Client: How does a nanobody grip a surface that mixes acidic side chains, which are costly to strip of water, with aromatic and aliphatic ones that favor burial? My target is a DUF4180 domain-containing protein from Intestinibacter, possibly just one domain of it.

Target: MNYCNLTISIEDETGVMDAICQCFEHKTKNLMIDDKYLSDEFFDLKTGLAGICMQKFISYGIKAAVVLNRYDRVNDRFYELILELNKRDDFKFFNTLVEAQNHFNLTH

Starting nanobody: EVQLVESGGGLVQTGDSLRLSCAASGSLFNLVNEAWFRQAPGKQRELVARVFGNGILRYADFAKVRFTISRDTAKQTVYLQMSSLRPEDTAVYYCAVHTLTGMYWGQGTQVTVSS

Co-folded model of the target and the binder:
């Protein structure tokens, strides 16, 4: 399955738009995200960055798969969001790259 | 369909130590963290300690000195070593497992610390 690996840190709304542009440059709407490219602000729901990111990705048809490595950034409120999101196809979290790759293969 | 079983609670005296165990049955996939909570009579449930999937540990302020959380991955078991127990540690202790698809709770184990 064709997907783009994010190589730009998402630290603010500009970073969200840059990530979307990266997908279009690679002619895909499937975005693979290693969580090292997500800022600490993304995991703090009070900043609003995660909400902006998800809203923009939905608007531009981006399907995102996040590979989690820094589990300690997932507080209880963010954990509840993960449970909601993982019931859907458009923005999901995985423990491994292989699981994330399989997700893109199964949905296309 | 993960079931969690706590054990190791009981009645002890002030200054004693206890080791609580939480064993998971079934396969644990997609782990985010494992945690111990406690609930004293008339109080809200509170976090005691947490171990994340990457091995990082977090403790409530009251637990930092006297309690240690640890994980045995092969046994799918999480421990809470409690030392220098005080009457205010009396509570039902619950273990919880957070995965990417759901959260699971044990039934709780009673710890009673007499003066």
């Amino acid at each position: 399955m064709n997907y783009c690996n994010l190589t730009i840190s998402i630290e603010d709304e500009t970073g969200v738009m840059d990530a979307i542009c990266q997908c279009f440059e690679h002619k895909t709407k499937n975005l693979m995200i290693d969580d090292k490219y997500l800022s600490d602000e993304f995991f703090d729901l009070k900043t609003g960055l995660a909400g902006i990111c998800m809203q923009k990705f939905i608007s531009y048809g981006i399907k995102a798969a996040v590979v989690l490595n820094r589990y300690d950034r997932v507080n209880d409120r963010f954990y509840e969001l993960i449970l909601e999101l993982n019931k859907r196809d458009d923005f999901k979290f995985f423990n491994t790259l292989v699981e994330a790759q399989n997700h893109f293969n199964l949905t296309h | 369909e993960v079931q969690l079983v706590e054990s190791g609670g009981g009645l002890v005296q002030t200054g004693d130590s206890l080791r609580l165990s939480c064993a998971a049955s079934g396969s644990l996939f997609n782990l985010v963290n494992e945690a111990w909570f406690r609930q004293a009579p008339g109080k809200q449930r509170e976090l005691v300690a947490r171990v994340f999937g990457n091995g990082i540990l977090r403790y409530a302020d009251f637990a930092k000195v006297r309690f240690t959380i640890s994980r045995d991955t092969a046994k799918q078991t999480v421990y809470l070593q409690m030392s220098s127990l005080r009457p205010e540690d009396t509570a039902v202790y619950y273990c919880a497992v957070h995965t990417l698809t759901g959260m699971y709770w044990g039934q709780g184990t009673q710890v009673t610390v007499s003066s």

Consultant: It needs polar partners and nonpolar cover side by side. Every structure and binding verdict here comes from computation, not experiment. Numbering runs sequentially along each chain, without an antibody scheme.

The binder's CDR2 faces target Y71, D72 and D76. CDR3 runs past target Y79 toward I82, N86, F93 and F94, while CDR1 meets V74, Y79 and N95. The starting nanobody is our baseline until a variant surpasses it.

Client: Round 1 is N30G/R50W. Binder N30 grazes target N95 and E99, and R50 forms a salt bridge with D76.

Consultant: Predicted affinity is much lower, with no reliable pose. Tryptophan plausibly leaves target D76 without a countercharge, though the two substitutions cannot be separated.

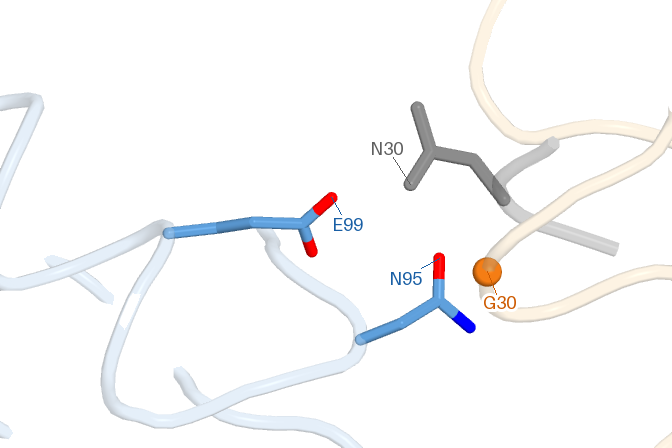
N30G near target N95 and E99, overlaid on the earlier pose, with the old side chain gray, the new orange and target residues blue. These views use one predicted model apiece and draw its polar contacts as dashes; a bond that most other predictions lack is treated as absent in the text.

Client: What about L100V/M103E in round 2? Binder L100 rests on target I82, F93 and F94, with a backbone hydrogen bond to N86. M103 brushes Y79.

Consultant: The modelled interaction gets far weaker, and its geometry is uncertain. Valine may be too short for that hydrophobic patch, and glutamate adds negative charge against an acidic site.

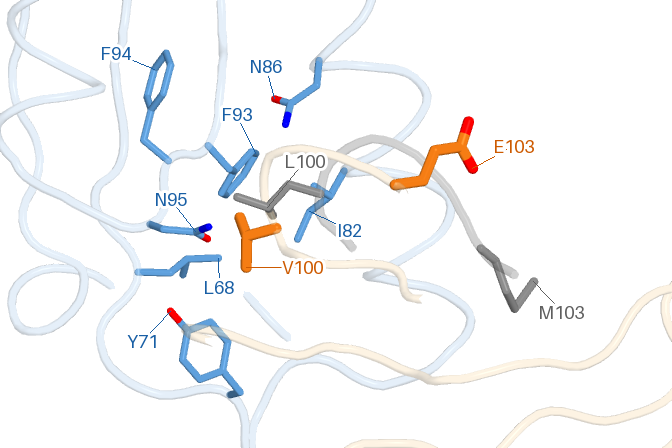
L100V/M103E with target I82, N86, F93 and F94.

Client: Round 3 tries N30A/G53S. Binder N30 lies at the edge of target N95 and E99, and G53 hardly reaches Y71.

Consultant: This is a much poorer predicted binder. A30 still grazes target N95, while S53 and V32 now pack against Y71. These contacts do not explain the drop.

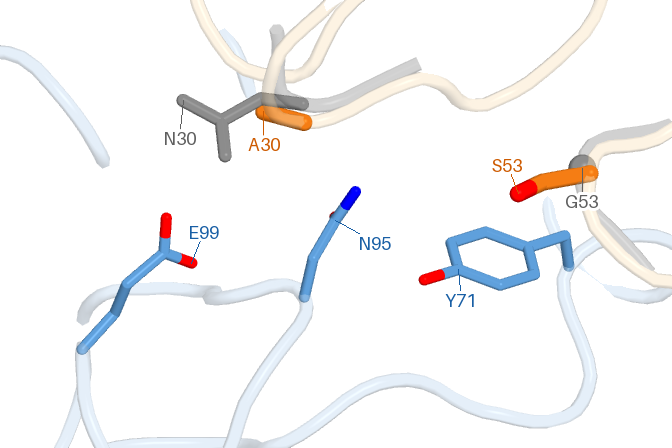
N30A/G53S with target Y71, N95 and E99.

Client: Round 4 brings F52A/T101Q/G102P. Binder F52 lies against target Y71 and D72, T101 skims L83, and G102's backbone hydrogen-bonds to Y79.

Consultant: Predicted affinity falls sharply, and no pose is trustworthy. Alanine removes a broad aromatic surface, while proline lacks a backbone NH and restricts the loop. Either could be responsible.

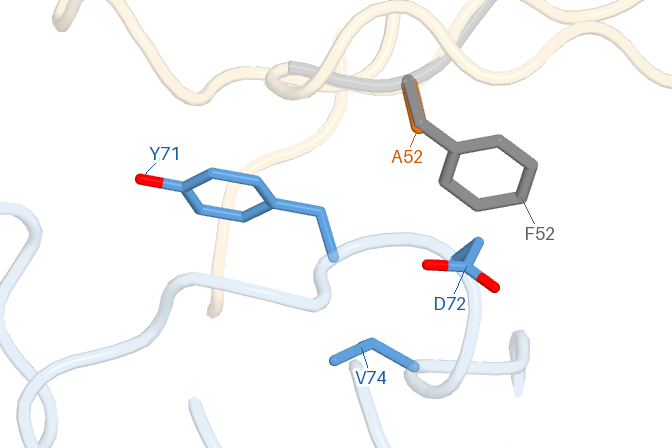
F52A overlaid on the earlier pose, with target Y71, D72 and V74.

Client: And L31P/V32T in round 5? Binder L31 makes a backbone hydrogen bond to target N95, and V32 sits against V74 and Y79.

Consultant: The modelled interaction gets weaker. P31 has no lasting contact, T32 shifts to target Y71, and L100 picks up N95. Proline may disturb the backbone bond, and threonine may suit the nonpolar surface less well.

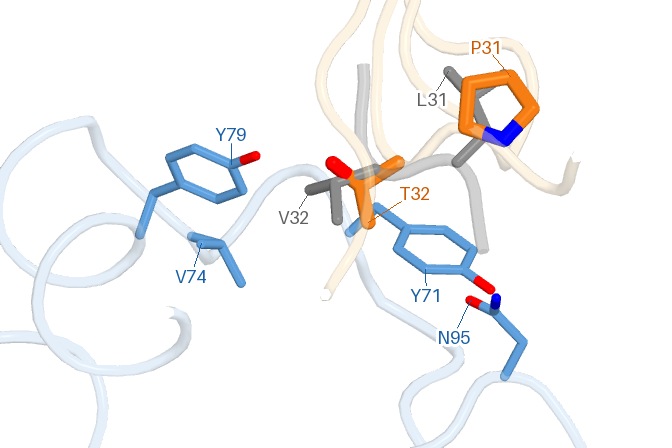
L31P/V32T with target Y71, V74, Y79 and N95.

Client: Round 6 pairs L31A/F52M, changing the binder residue whose backbone bonds to target N95 and the ring against Y71 and D72.

Consultant: It is a far poorer predicted binder, without a dependable pose. Alanine can still make backbone bonds, so I suspect flexible methionine replaces the flat ring badly, but that is untested alone.

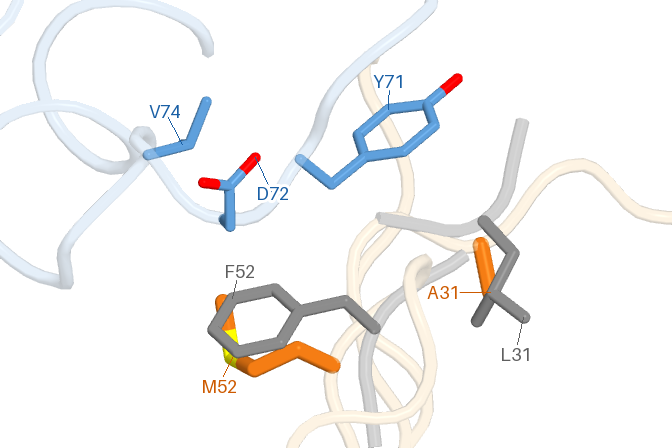
L31A/F52M with target Y71, D72 and V74.

Client: Round 7 is L31R/I56L/T99L. Binder L31 and T99 bond through their backbones to target N95 and Y79 respectively, and I56 leans on D72.

Consultant: Predicted affinity is much lower, and the nanobody's placement is unresolved. Side chains can influence the loop shapes that backbone bonds require, but no single cause stands out.

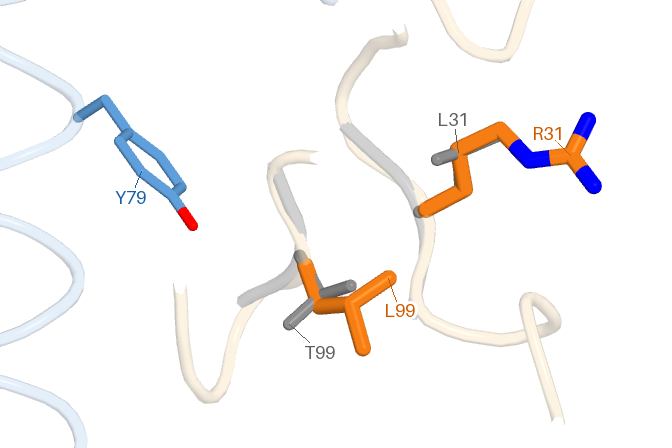
L31R/T99L with target Y79.

Client: In round 8 we have N30F/F52L/N54S. Binder N30 grazes target N95 and E99. F52 covers Y71 and D72, while N54 packs against Y71 and hydrogen-bonds to D72.

Consultant: The modelled interaction weakens greatly, leaving no credible pose. Losing the ring and shortening the hydrogen-bonding side chain could together loosen CDR2's hold.

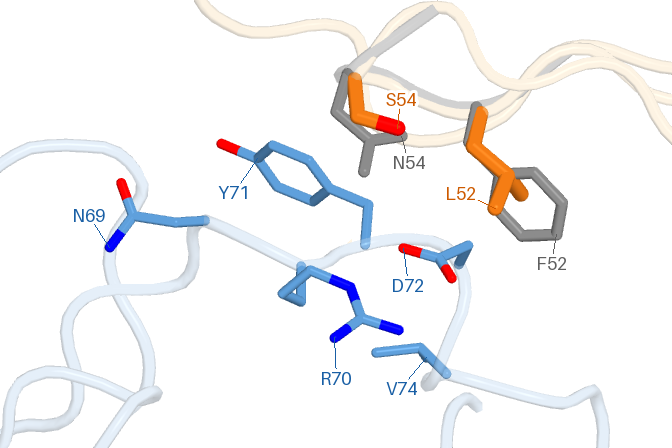
F52L/N54S overlaid on the earlier pose, with target Y71, D72 and V74.

Client: What does I56V/M103R do in round 9? Binder I56 leans on target D72, and M103 brushes Y79.

Consultant: Predicted affinity is higher, so both substitutions enter the baseline. V56 keeps the contact with target D72. R103 packs against Y79 and forms a salt bridge with E80. Arginine's long stem can lie along a ring while its charged tip reaches an acid, which probably explains the gain, although valine may contribute.

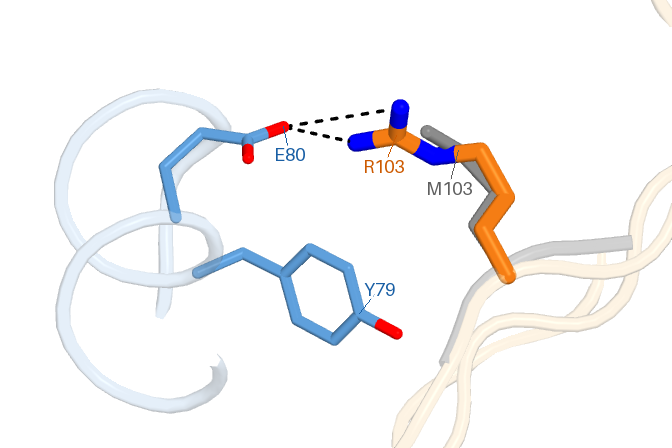
M103R with target Y79 and E80.

Client: Round 10 applies G53F/T101N to that baseline. Binder G53 and T101 only skim target Y71 and L83, respectively.

Consultant: The result is a much poorer predicted binder. F53 packs against target Y71 and N95, F29 reaches E99, and N101 grazes L83 and N86. However, binder V32 leaves V74 and Y79, and N54 trades its hydrogen bond to D72 for one to N69's backbone. The rigid ring may gain contacts by displacing its neighbors.

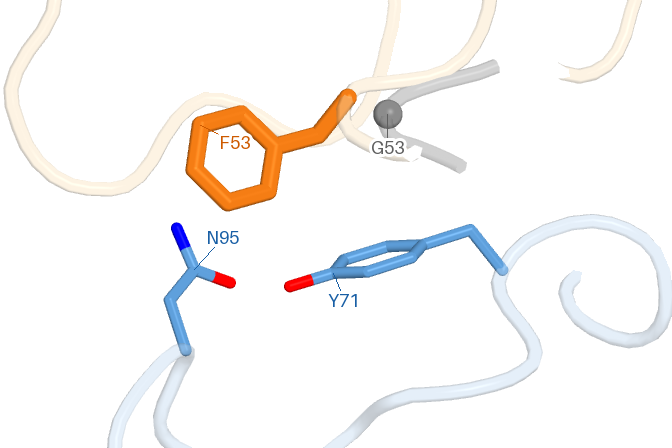
G53F with target Y71 and N95.

Client: Round 11 combines L100V/R103F. Binder L100 occupies the patch of target I82, F93 and F94 and bonds to N86, while R103 engages Y79 and E80.

Consultant: Predicted affinity drops steeply, and no pose is convincing. Phenylalanine cannot form the salt bridge, and valine again may fall short of the patch.

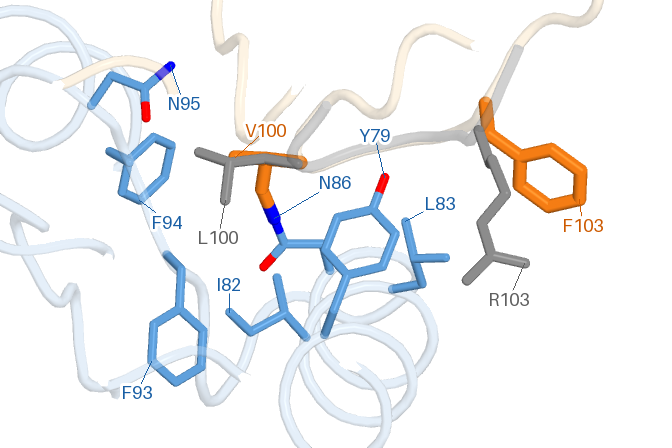
L100V/R103F with target Y79, I82, N86, F93 and F94.

Client: How about F52L/V56R in round 12? Both binder residues touch target D72, and F52 also covers Y71.

Consultant: The modelled interaction gets much weaker. L52 keeps both contacts, but R56 only grazes target D72, forming no salt bridge. Binder N54 loses its bond to D72, V32 leaves V74, and L100 leaves I82. A positive charge near an acid seems to need the right geometry too.

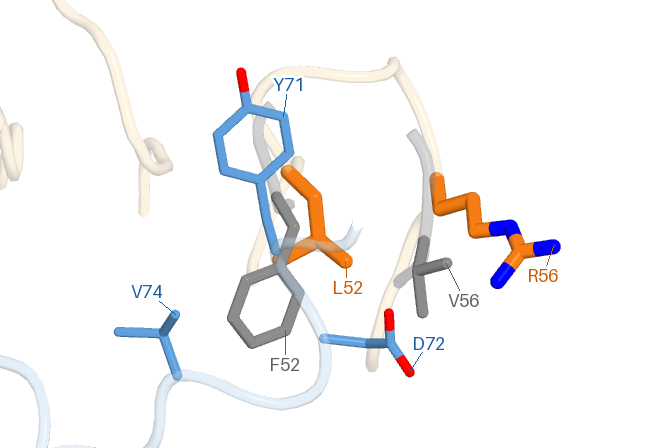
F52L/V56R with target Y71, D72 and V74.

Client: Round 13 is F29Y/L100I. Binder F29 has no persistent contact. L100 meets target I82, F93, F94 and, through its backbone, N86.

Consultant: This one is a poorer predicted binder. Y29 reaches target E99, and V32 adds Y71. I100 retains F93, F94 and the N86 bond but misses I82. Branching closer to the backbone may fit less well, though the tyrosine could also matter.

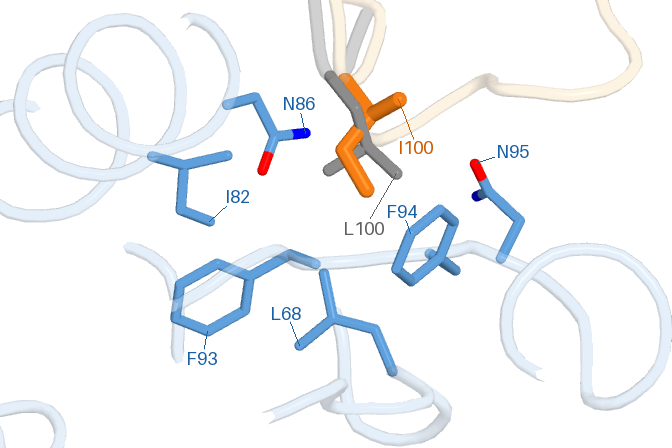
L100I with target I82, N86, F93 and F94.

Client: Round 14 tests V32Y/V56N. Binder V32 rests on target V74 and Y79, and V56 on D72.

Consultant: Predicted affinity is far lower. Y32 keeps both contacts and adds target Y71, but N56 loses steady contact. D72 also loses its packing with binder F52, its hydrogen bond with N54 and its salt bridge with R58. Either substitution might pull CDR2 off this acid.

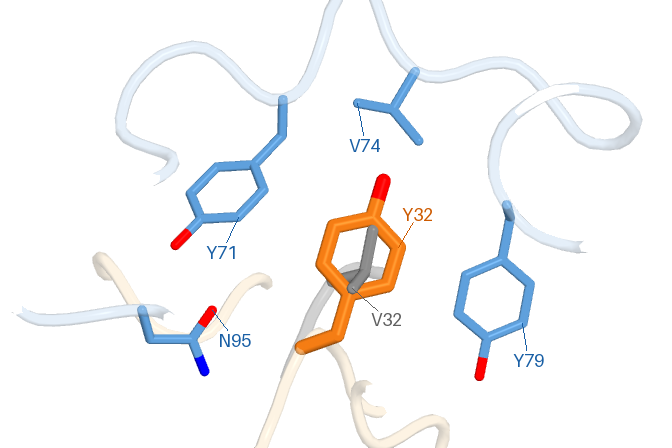
V32Y with target Y71, V74 and Y79.

Client: Round 15 is N54H/R58Y/R103F. Binder N54 touches target Y71 and hydrogen-bonds to D72. R58 bonds to D72's backbone and pairs with its charge, and R103 engages Y79 and E80.

Consultant: The modelled interaction is much weaker, with no reliable arrangement. Removing two arginines likely leaves target D72 and E80 poorly compensated, and histidine may not reproduce asparagine's bond.

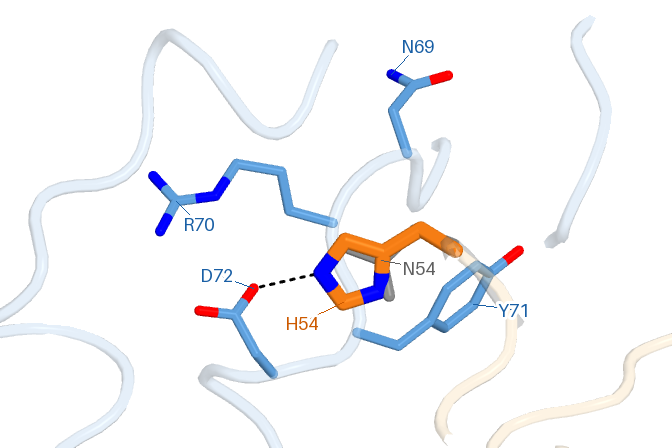
N54H with target N69, Y71 and D72.

Client: Round 16 brings G53Y/L100Y/R103Q. Binder G53 skims target Y71, L100 meets I82, N86, F93 and F94, and R103 contacts Y79 and E80.

Consultant: It is a far poorer predicted binder whose pose remains uncertain. The tyrosines may crowd the interface, and glutamine lacks the charge to pair with target E80.

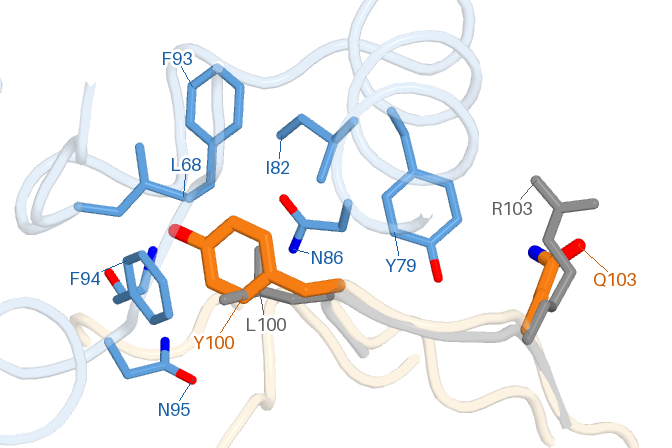
L100Y/R103Q overlaid on the earlier pose, with target Y79, I82, N86, F93 and F94.

Client: And L28I/N30G/G53L in round 17? Binder L28 has no stable contact, N30 now makes a backbone hydrogen bond to target N95, and G53 hardly reaches Y71.

Consultant: Predicted affinity is higher, and all three join the baseline. I28 stays clear of the target, G30 preserves the backbone bond, and L53 packs against Y71. Binder V32 leaves V74 and L100 leaves I82, so those contacts appear dispensable. Leucine may cover Y71 better than serine and more adaptably than a ring, but no variant isolates it. Glycine's acceptance here also points toward R50W as round 1's problem.

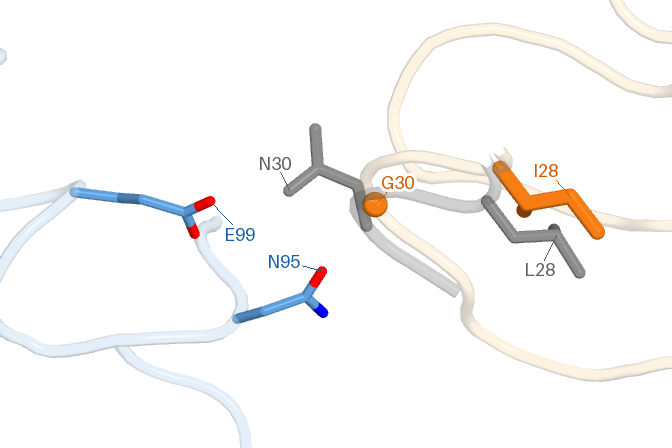
L28I/N30G with target N95 and E99.

Client: Which design comes out best overall?

Consultant: The one carrying L28I/N30G/G53L/I56V/M103R. It has a confidently modelled interface and far higher predicted affinity than the start.

Final nanobody: EVQLVESGGGLVQTGDSLRLSCAASGSIFGLVNEAWFRQAPGKQRELVARVFLNGVLRYADFAKVRFTISRDTAKQTVYLQMSSLRPEDTAVYYCAVHTLTGRYWGQGTQVTVSS

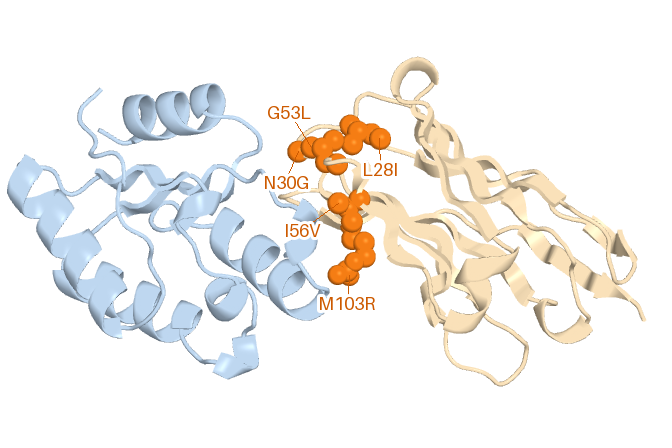
The final complex, with target pale blue, binder pale orange and side chains that differ from the start as orange spheres.

Client: So what does this target want from a binder?

Consultant: The predictions favor arginines at binder positions 50, 58 and 103, paired with target D76, D72 and E80. Around target Y71 and D72, they favor aromatic F52, hydrogen-bonding N54, aliphatic L53 and small, nonpolar V56. Binder L100 suits target F93 and F94, while V32, H98 and R103 pack against Y79. Backbone bonds complete the interface, from binder G30 and L31 to target N95, T99 and G102 to Y79, and L100 to N86.

Variants fare worse in the predictions when they remove those arginines, replace F52 or L100, put rings at binder 32 or 53, or place proline at 31 or 102. Substitutions always come in groups, so individual credit remains tentative. Above all, avoid gaining extra packing at the expense of the polar bonds to target D72.